A binder for this site on the ArnR1-like winged helix-turn-helix domain-containing protein of Candidatus Methanomassiliicoccus intestinalis faced a chemically mixed surface. Glycines and serines along a helix offered little side chain to grip, aromatic and aliphatic groups lay beside them, and nearby strands presented polar groups that are costly to bury without hydrogen-bond partners.

Target sequence: MTETYFDRLVKDVLLVINNHPGCCSYTDLLDYAGSKNISEGGLGSVLSHLSLMEFVTVSEKTVYKITAKGTMHLRKCRALPDNQTKLDFLEGL

Starting nanobody (VHH) sequence: EVQLQASGGGFVQPGGSLRLSCAASGSTPLSNAVGWFRQAPGKEREFVSAIIEFGGVYSYYADSVKGRFTISRDNSKNTVYLQMNSLRAEDTATYYCAPLNIFPPGLRYGYWGQGTQVTVSS

Folding the sequences together gives this model.
Amino acid sequence: MTETYFDRLVKDVLLVINNHPGCCSYTDLLDYAGSKNISEGGLGSVLSHLSLMEFVTVSEKTVYKITAKGTMHLRKCRALPDNQTKLDFLEGL
Amino acid sequence: EVQLQASGGGFVQPGGSLRLSCAASGSTPLSNAVGWFRQAPGKEREFVSAIIEFGGVYSYYADSVKGRFTISRDNSKNTVYLQMNSLRAEDTATYYCAPLNIFPPGLRYGYWGQGTQVTVSS
């Protein structure tokens, strides 16, 4: 499947959130978006997608945290290494 | 600050259909990311459906409405629609729409505008 620009932005923003556990605020993400010439509206659309897909949660202080679904998505996109011992377990089922 | 106005609610029997509309008030263009939410008396507001236009069109549905509700957007009319089919009593609620791309999904959004009442009763 051909990766769209939106799919790439989703992956990139999700990876930023993954790499800053417990301290990735909306303000930090605005700074990131500015550094990549991503509009505030574009960032908002990406963050809305991430939340709607349950790849992230957001606290009342607007801190974003990745979920297990989010890390699984990054692995499917080959943005994170696979867990080889997990594969051995699943094959035994 | 942009408010989105929901309309099209009404009284309908179980199994019936309604189409809700969401439009921006004033002359502001409709956001490229719009969500529908609902709240029944005594219950917390819950997510229903959303549509995002970003190069392509992306649609989202709560599990409770998948297969029964369809979200769509008509850019020529600057309006988002929620087609609700096979309505059930548990769909009774006030329905609200809101822009998502300036209010990332979460519990903090305050400016829903006026909602539209949907009542499903036999």
């Amino acid at each position: 499947m051909t990766e769209t620009y939106f799919d790439r932005l989703v992956k990139d923003v999700l990876l930023v959130i993954n790499n800053h556990p417990g301290c990735c605020s909306y303000t930090d993400l605005l700074d990131y978006a500015g550094s990549k010439n991503i509009s505030e509206g574009g960032l908002g659309s990406v963050l809305s997608h991430l939340s709607l897909m349950e790849f992230v949660t957001v606290s009342e202080k607007t801190v974003y945290k990745i979920t297990a679904k989010g890390t699984m998505h990054l692995r499917k996109c080959r943005a994170l290494p696979d867990n080889q011992t997990k594969l051995d377990f699943l094959e035994g089922l | 600050e942009v408010q989105l106005q929901a309309s099209g609610g009404g009284f309908v029997q179980p199994g019936g259909s309604l189409r809700l509309s969401c439009a921006a008030s004033g002359s502001t263009p409709l956001s490229n990311a719009v969500g529908w939410f609902r709240q029944a008396p005594g219950k917390e507001r819950e997510f229903v459906s959303a549509i995002i236009e970003f190069g392509g069109v992306y649609s989202y549905y709560a599990d409770s409405v998948k297969g029964r509700f369809t979200i769509s957007r008509d850019n020529s009319k600057n309006t988002v629609y929620l087609q609700m089919n096979s309505l059930r009593a548990e769909d009774t609620a006030t329905y609200y729409c809101a822009p998502l791309n300036i209010f990332p999904p979460g519990l903090r959004y305050g400016y829903w505008g006026q909602g539209t009442q949907v009542t499903v009763s036999s």

All structures and effects on binding described here were inferred by computation, not observed. Numbering ran sequentially along each chain rather than by an antibody scheme. Each step placed mutations in the template, the best binder up to that point.

Step 1 introduced Y58F, N101D and I102P, and the modelled interaction became weaker. Binder position 58 still lay against target F6 without its hydroxyl, but D101 gave up the contact that asparagine had made with target G44, and P102 only grazed target Y26 and G44. The hydrogen bond from binder N32 to target S45 also disappeared. These losses along the helix may have explained the result, and the starting design remained the template.

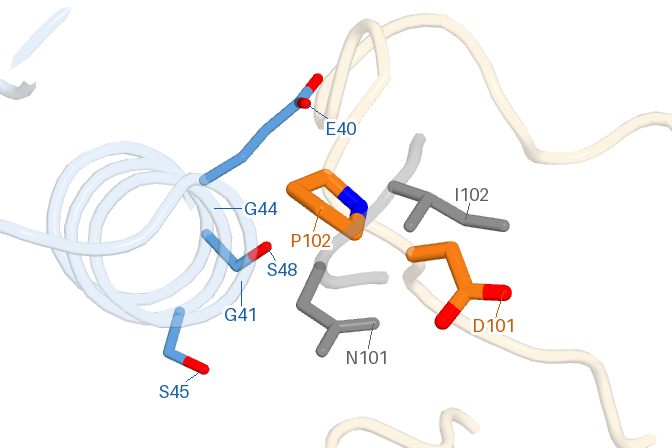
Binder mutations N101D and I102P near target G44, S45 and S48, with old side chains in gray, new ones in orange and target residues in blue. In every panel, a dashed line is a polar contact in that particular model; only those that persist from model to model count as bonds in the text.

With I52F, F54Y and L100I in step 2, the modelled interface deteriorated sharply. In the template, I52 had rested on target S48 and H49, F54 had covered the patch around target F6, and the L100 backbone had hydrogen-bonded to target S48. The variant could not be placed reliably and was dropped. Crowding by the larger F52 was one possible cause.

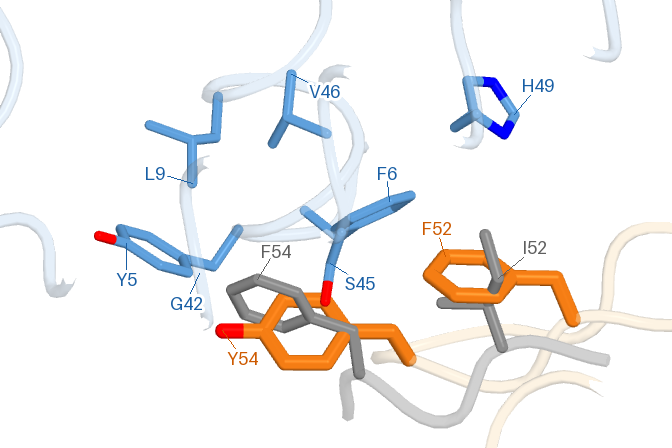
Binder mutations F54Y and I52F beside target Y5, F6, S45 and H49.

Step 3, F103R and P104L, was expected to enhance affinity. Binder F103 had made no stable contact, whereas in a shifted pose R103 lay against target Y26 and T62, formed a salt bridge with E40 and made a backbone hydrogen bond to T62. Arginine's long, charge-tipped chain plausibly suited this partly aromatic, partly acidic surface. Binder position 104 stayed marginal, while the shift rearranged contacts along the helix and brought binder I102 onto target Y26. Both mutations were carried forward.

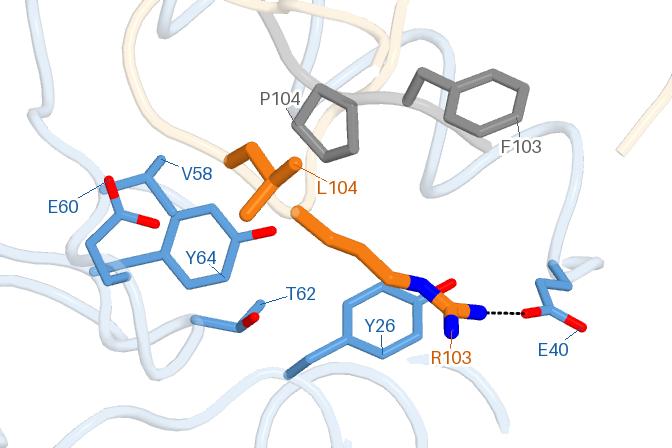
Binder mutations F103R and P104L near target Y26, E40, E60 and T62, with the old binder laid onto the new pose.

In step 4, F54Y, I102P and G106I strengthened the modelled interaction. Binder I106 reached target L52, where glycine had offered no side chain, although neighbouring binder L107 lost its hold there. Binder P102 exchanged target Y26 and S48 for G44, keeping L47 and a backbone hydrogen bond to Y64, and binder Y54 retained its patch except for target L9. Binder N32 regained its bond to target S45, and binder R108 met target E60. A stiffer CDR3 loop with a new hydrophobic contact may have helped, and all three mutations entered the template.

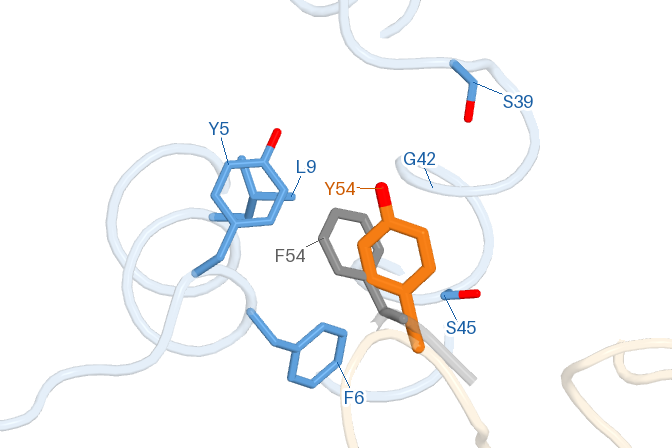
Binder mutation F54Y among target Y5, F6, L9, G42 and S45.

Step 5 combined S31P, Y58H and L107G, and the modelled interface improved. Binder H58 contacted target F6 as tyrosine had, positions 31 and 107 had no stable target contact before or after, and binder P102 lost target L47. The contacts did not explain the gain. This variant became the template.

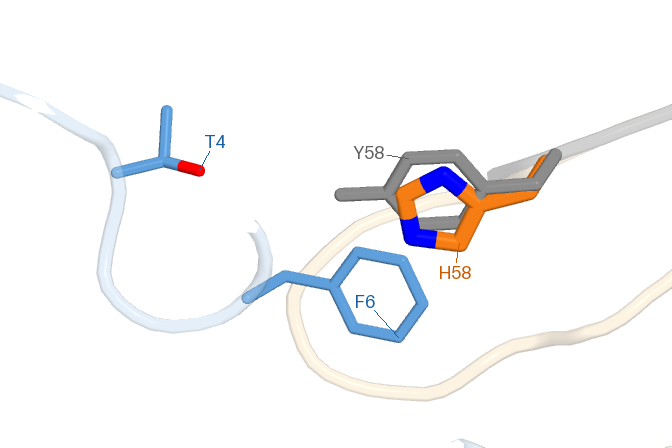
Binder mutation Y58H next to target T4 and F6.

Predicted affinity was essentially unchanged by N32D, H58Y and R108K in step 6. Binder D32 lost the hydrogen bond to target S45, K108 lost the salt bridge to target E60, and Y58 stayed on target F6. Binder Y109 gained a hydrogen bond to target E60, perhaps in compensation. The template was retained.

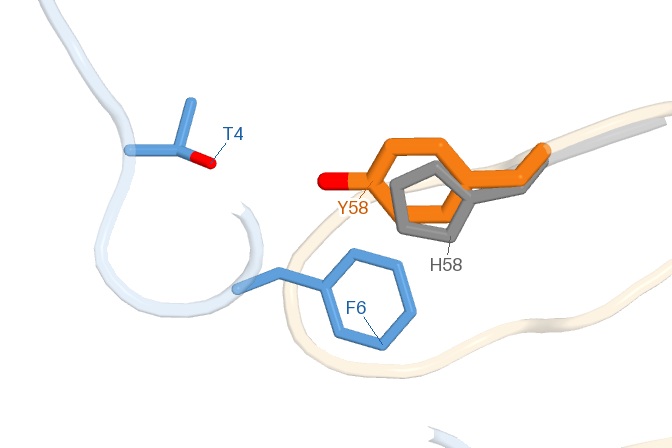
Binder mutation H58Y next to target T4 and F6.

The mutations of step 7, A50K, I52V and I106V, were expected to reduce affinity greatly. Binder A50 and I106 had both touched target L52, and binder I52 had spanned target S45, S48 and H49. No dependable pose emerged, and the set was discarded. A long, charged lysine was probably ill suited beside the target leucine, though both valines also removed nonpolar surface.

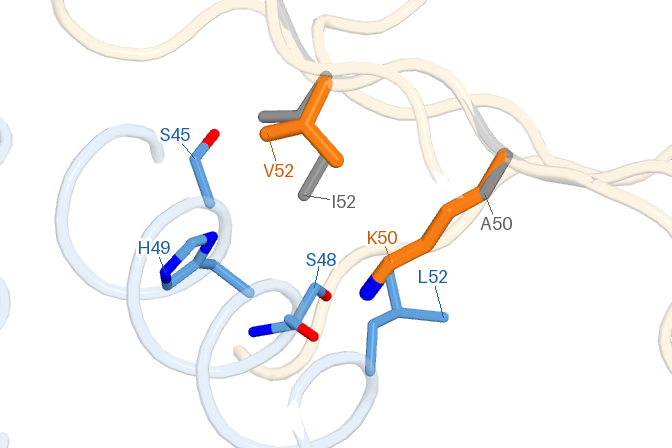
Binder mutations I52V and A50K near target S48, H49 and L52, with the variant laid onto the earlier design's pose.

Step 8 tried A50I, H58V and L104F, and the modelled interaction became much weaker. Binder A50 had contacted target L52 and binder H58 target F6, while L104 had been peripheral. The variant had no trustworthy placement and was not kept. Isoleucine carries no charge, so bulk alone may have been a problem at position 50.

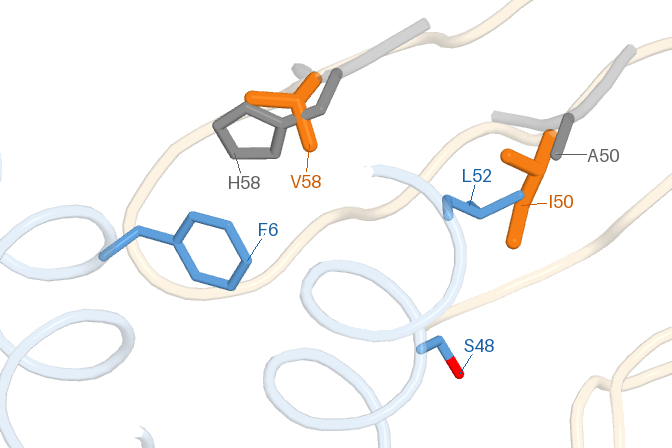
Binder mutations A50I and H58V with target F6, S48 and L52.

After A50L and Y54N in step 9, the modelled interface deteriorated severely. The pair enlarged the residue facing target L52 and removed the ring that had covered target F6, G42 and S45. Either could have been responsible, as the new geometry was too uncertain to interpret. The template stood.

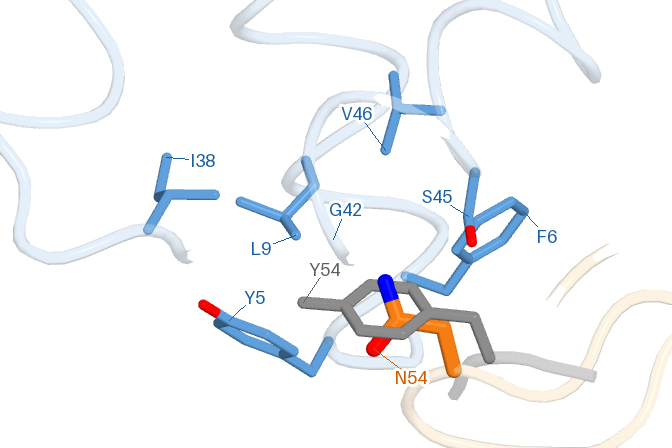
Binder mutation Y54N among target F6, L9, G42 and S45.

For A50M, H58V and R108E in step 10, a large reduction in affinity was predicted. Besides altering the contacts with target L52 and F6, the set replaced the salt-bridge partner of target E60 with a like charge. Repulsion and crowding were both plausible, but no reliable pose was available to separate them, and none of the mutations was kept.

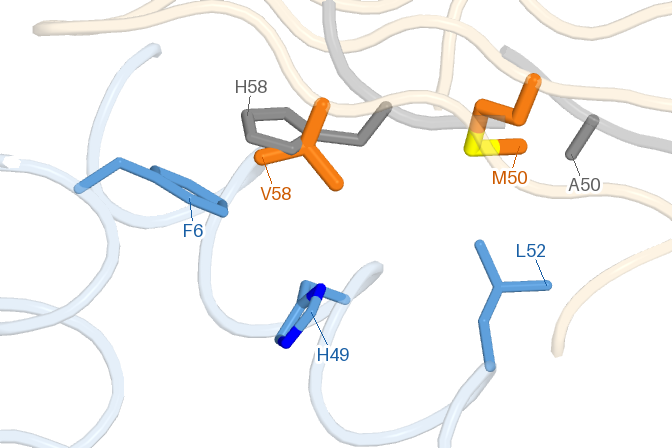
Binder mutations A50M and H58V with target F6, H49 and L52.

Step 11, Y54Q and H58L, weakened the modelled interaction. Both new residues still touched target F6, and binder Q54 added a hydrogen bond to target S45 while losing G42. That bond apparently did not make up for removing two flat rings beside a phenylalanine, and the template stayed as it was.

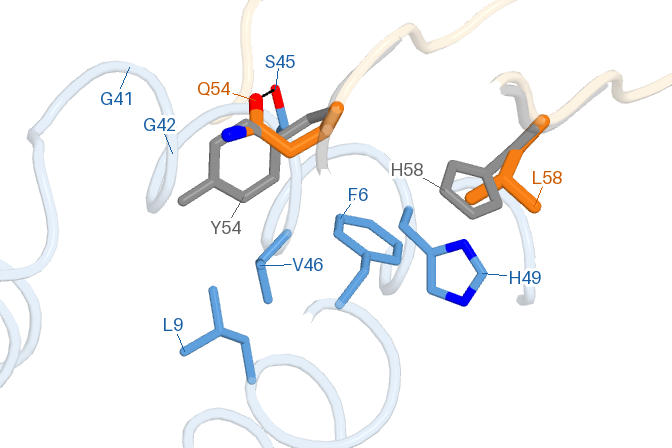
Binder mutations Y54Q and H58L around target F6, G42 and S45.

In step 12, N32S, I52V and L100Q were expected to reduce affinity. Binder S32 preserved the hydrogen bond to target S45, but the shorter V52 no longer reached target S48 or H49. Polar Q100 only skimmed target S48 and L52, against which leucine had nestled. Thinner nonpolar coverage of the helix was the likely cost, and the variant was set aside.

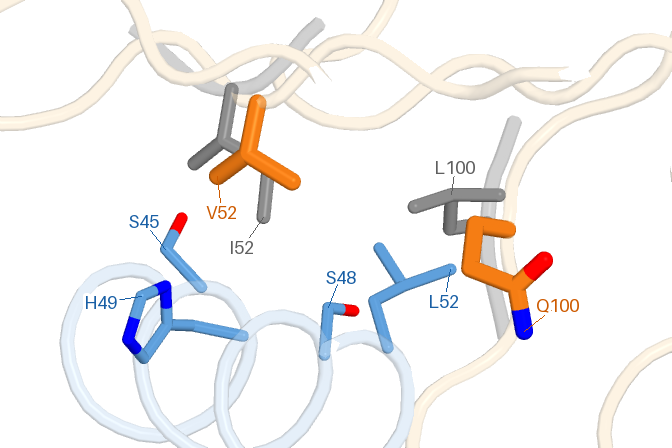
Binder mutations I52V and L100Q facing target S45, S48, H49 and L52.

P105L and I106L followed in step 13 and left the modelled interaction far weaker. Binder P105 had sat on target V58 and S59, and binder I106 on target S51 and L52. The leucines roughly traded sides and made only glancing contacts, while the backbone hydrogen bonds to target T62 and Y64 were lost. The original pair, which stayed in the template, probably shaped the loop as well as supplying contacts.

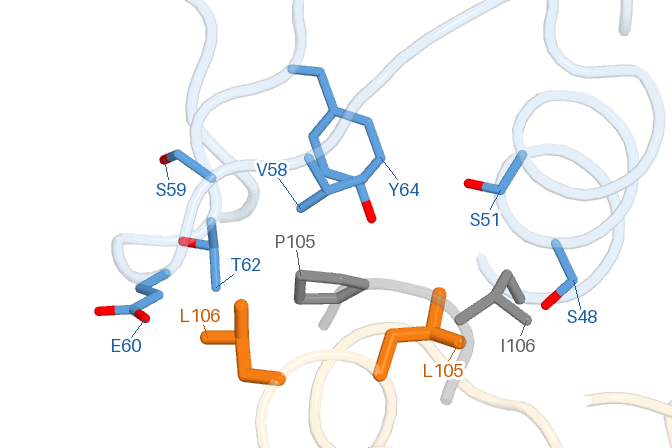
Binder mutations P105L and I106L near target S51, V58, S59, T62 and Y64, with the old binder laid onto the new pose.

Step 14 paired A50M with R103S, and the modelled interface deteriorated markedly. Binder M50 touched target L52 as alanine had. Binder S103 kept target Y26 but lost both the packing and the backbone hydrogen bond at T62. That loss may have mattered, but every variant with a larger residue 50 had fared very poorly, so R103S could not be blamed alone. Neither mutation was adopted.

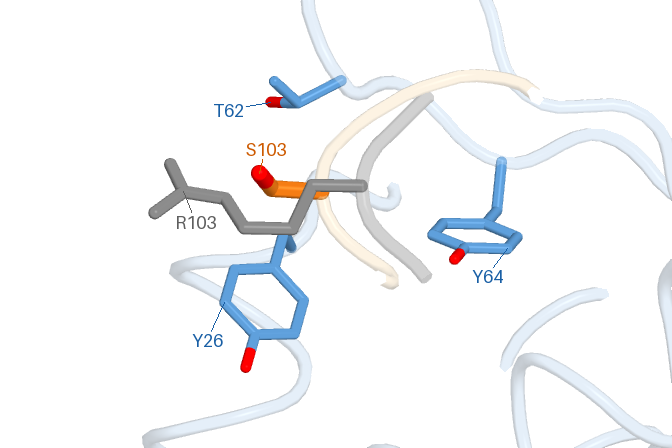
Binder mutation R103S beside target Y26, T62 and Y64.

With A33V and Y54F in step 15, the modelled interaction held about level. Binder V33 reached target S45 and S48, which alanine had not, and F54 added target Y5 and L9 to the contacts of tyrosine, while binder L100 lost target S48. The added contacts brought no evident net benefit, and the template was unchanged.

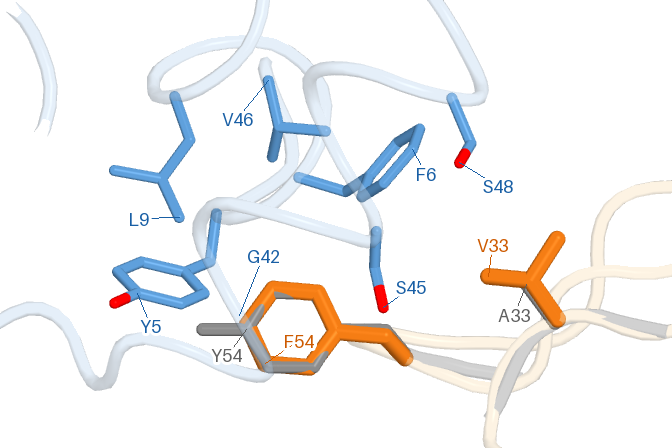
Binder mutations Y54F and A33V near target Y5, F6, L9, S45 and S48.

Step 16, A50G and Y54F, made little difference to expected affinity. Binder G50 gave up the contact with target L52, and F54 again extended to target Y5 and L9. Unless opposing effects cancelled, position 50 tolerated shrinking and position 54 accepted either ring. The template was kept.

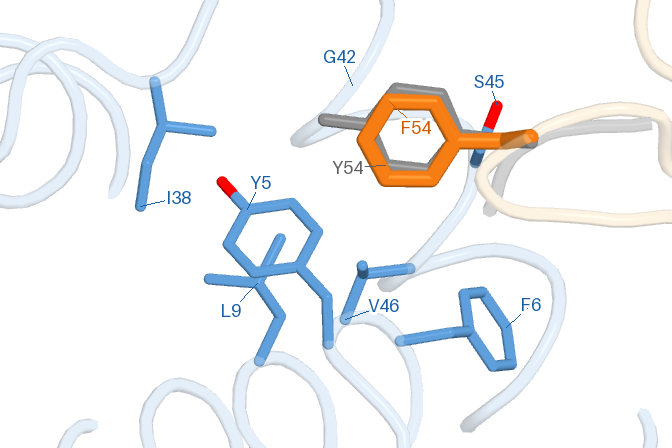
Binder mutation Y54F among target Y5, F6, L9, G42 and S45.

The best design was therefore the product of step 5, carrying S31P, F54Y, Y58H, I102P, F103R, P104L, G106I and L107G. Its interface was predicted with confidence, and its modelled interaction was far stronger than that of the starting nanobody.

Final sequence: EVQLQASGGGFVQPGGSLRLSCAASGSTPLPNAVGWFRQAPGKEREFVSAIIEYGGVHSYYADSVKGRFTISRDNSKNTVYLQMNSLRAEDTATYYCAPLNPRLPIGRYGYWGQGTQVTVSS

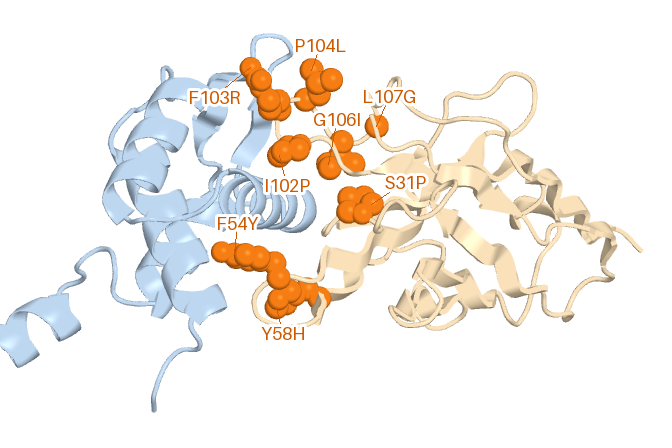
The whole final complex, with the target in pale blue, the binder in pale orange and side chains that differ from the start as orange spheres.

Overall, the predictions favored close nonpolar coverage of the target helix from S45 to M53 by binder F47, A50, I52, Y60, L100 and I106, with hydrogen bonds from binder N32 to target S45 and from binder Y60 to target H49. Beside target F6 they favored rings: tyrosine or phenylalanine at binder position 54, and histidine or tyrosine at 58. Along the strands, the preferred CDR3 used P102 and R103 for backbone hydrogen bonds to target Y64 and T62, P105 to cover target V58 and S59, and R108 to pair with target E60. Because mutations came in groups, these single-position preferences remained inferences. The predictions disfavored binders that had anything larger than alanine at 50, resized I52, lost the rings at 54 and 58, made 100 polar, shortened R103, made 108 acidic, or replaced P105 and I106 with leucines.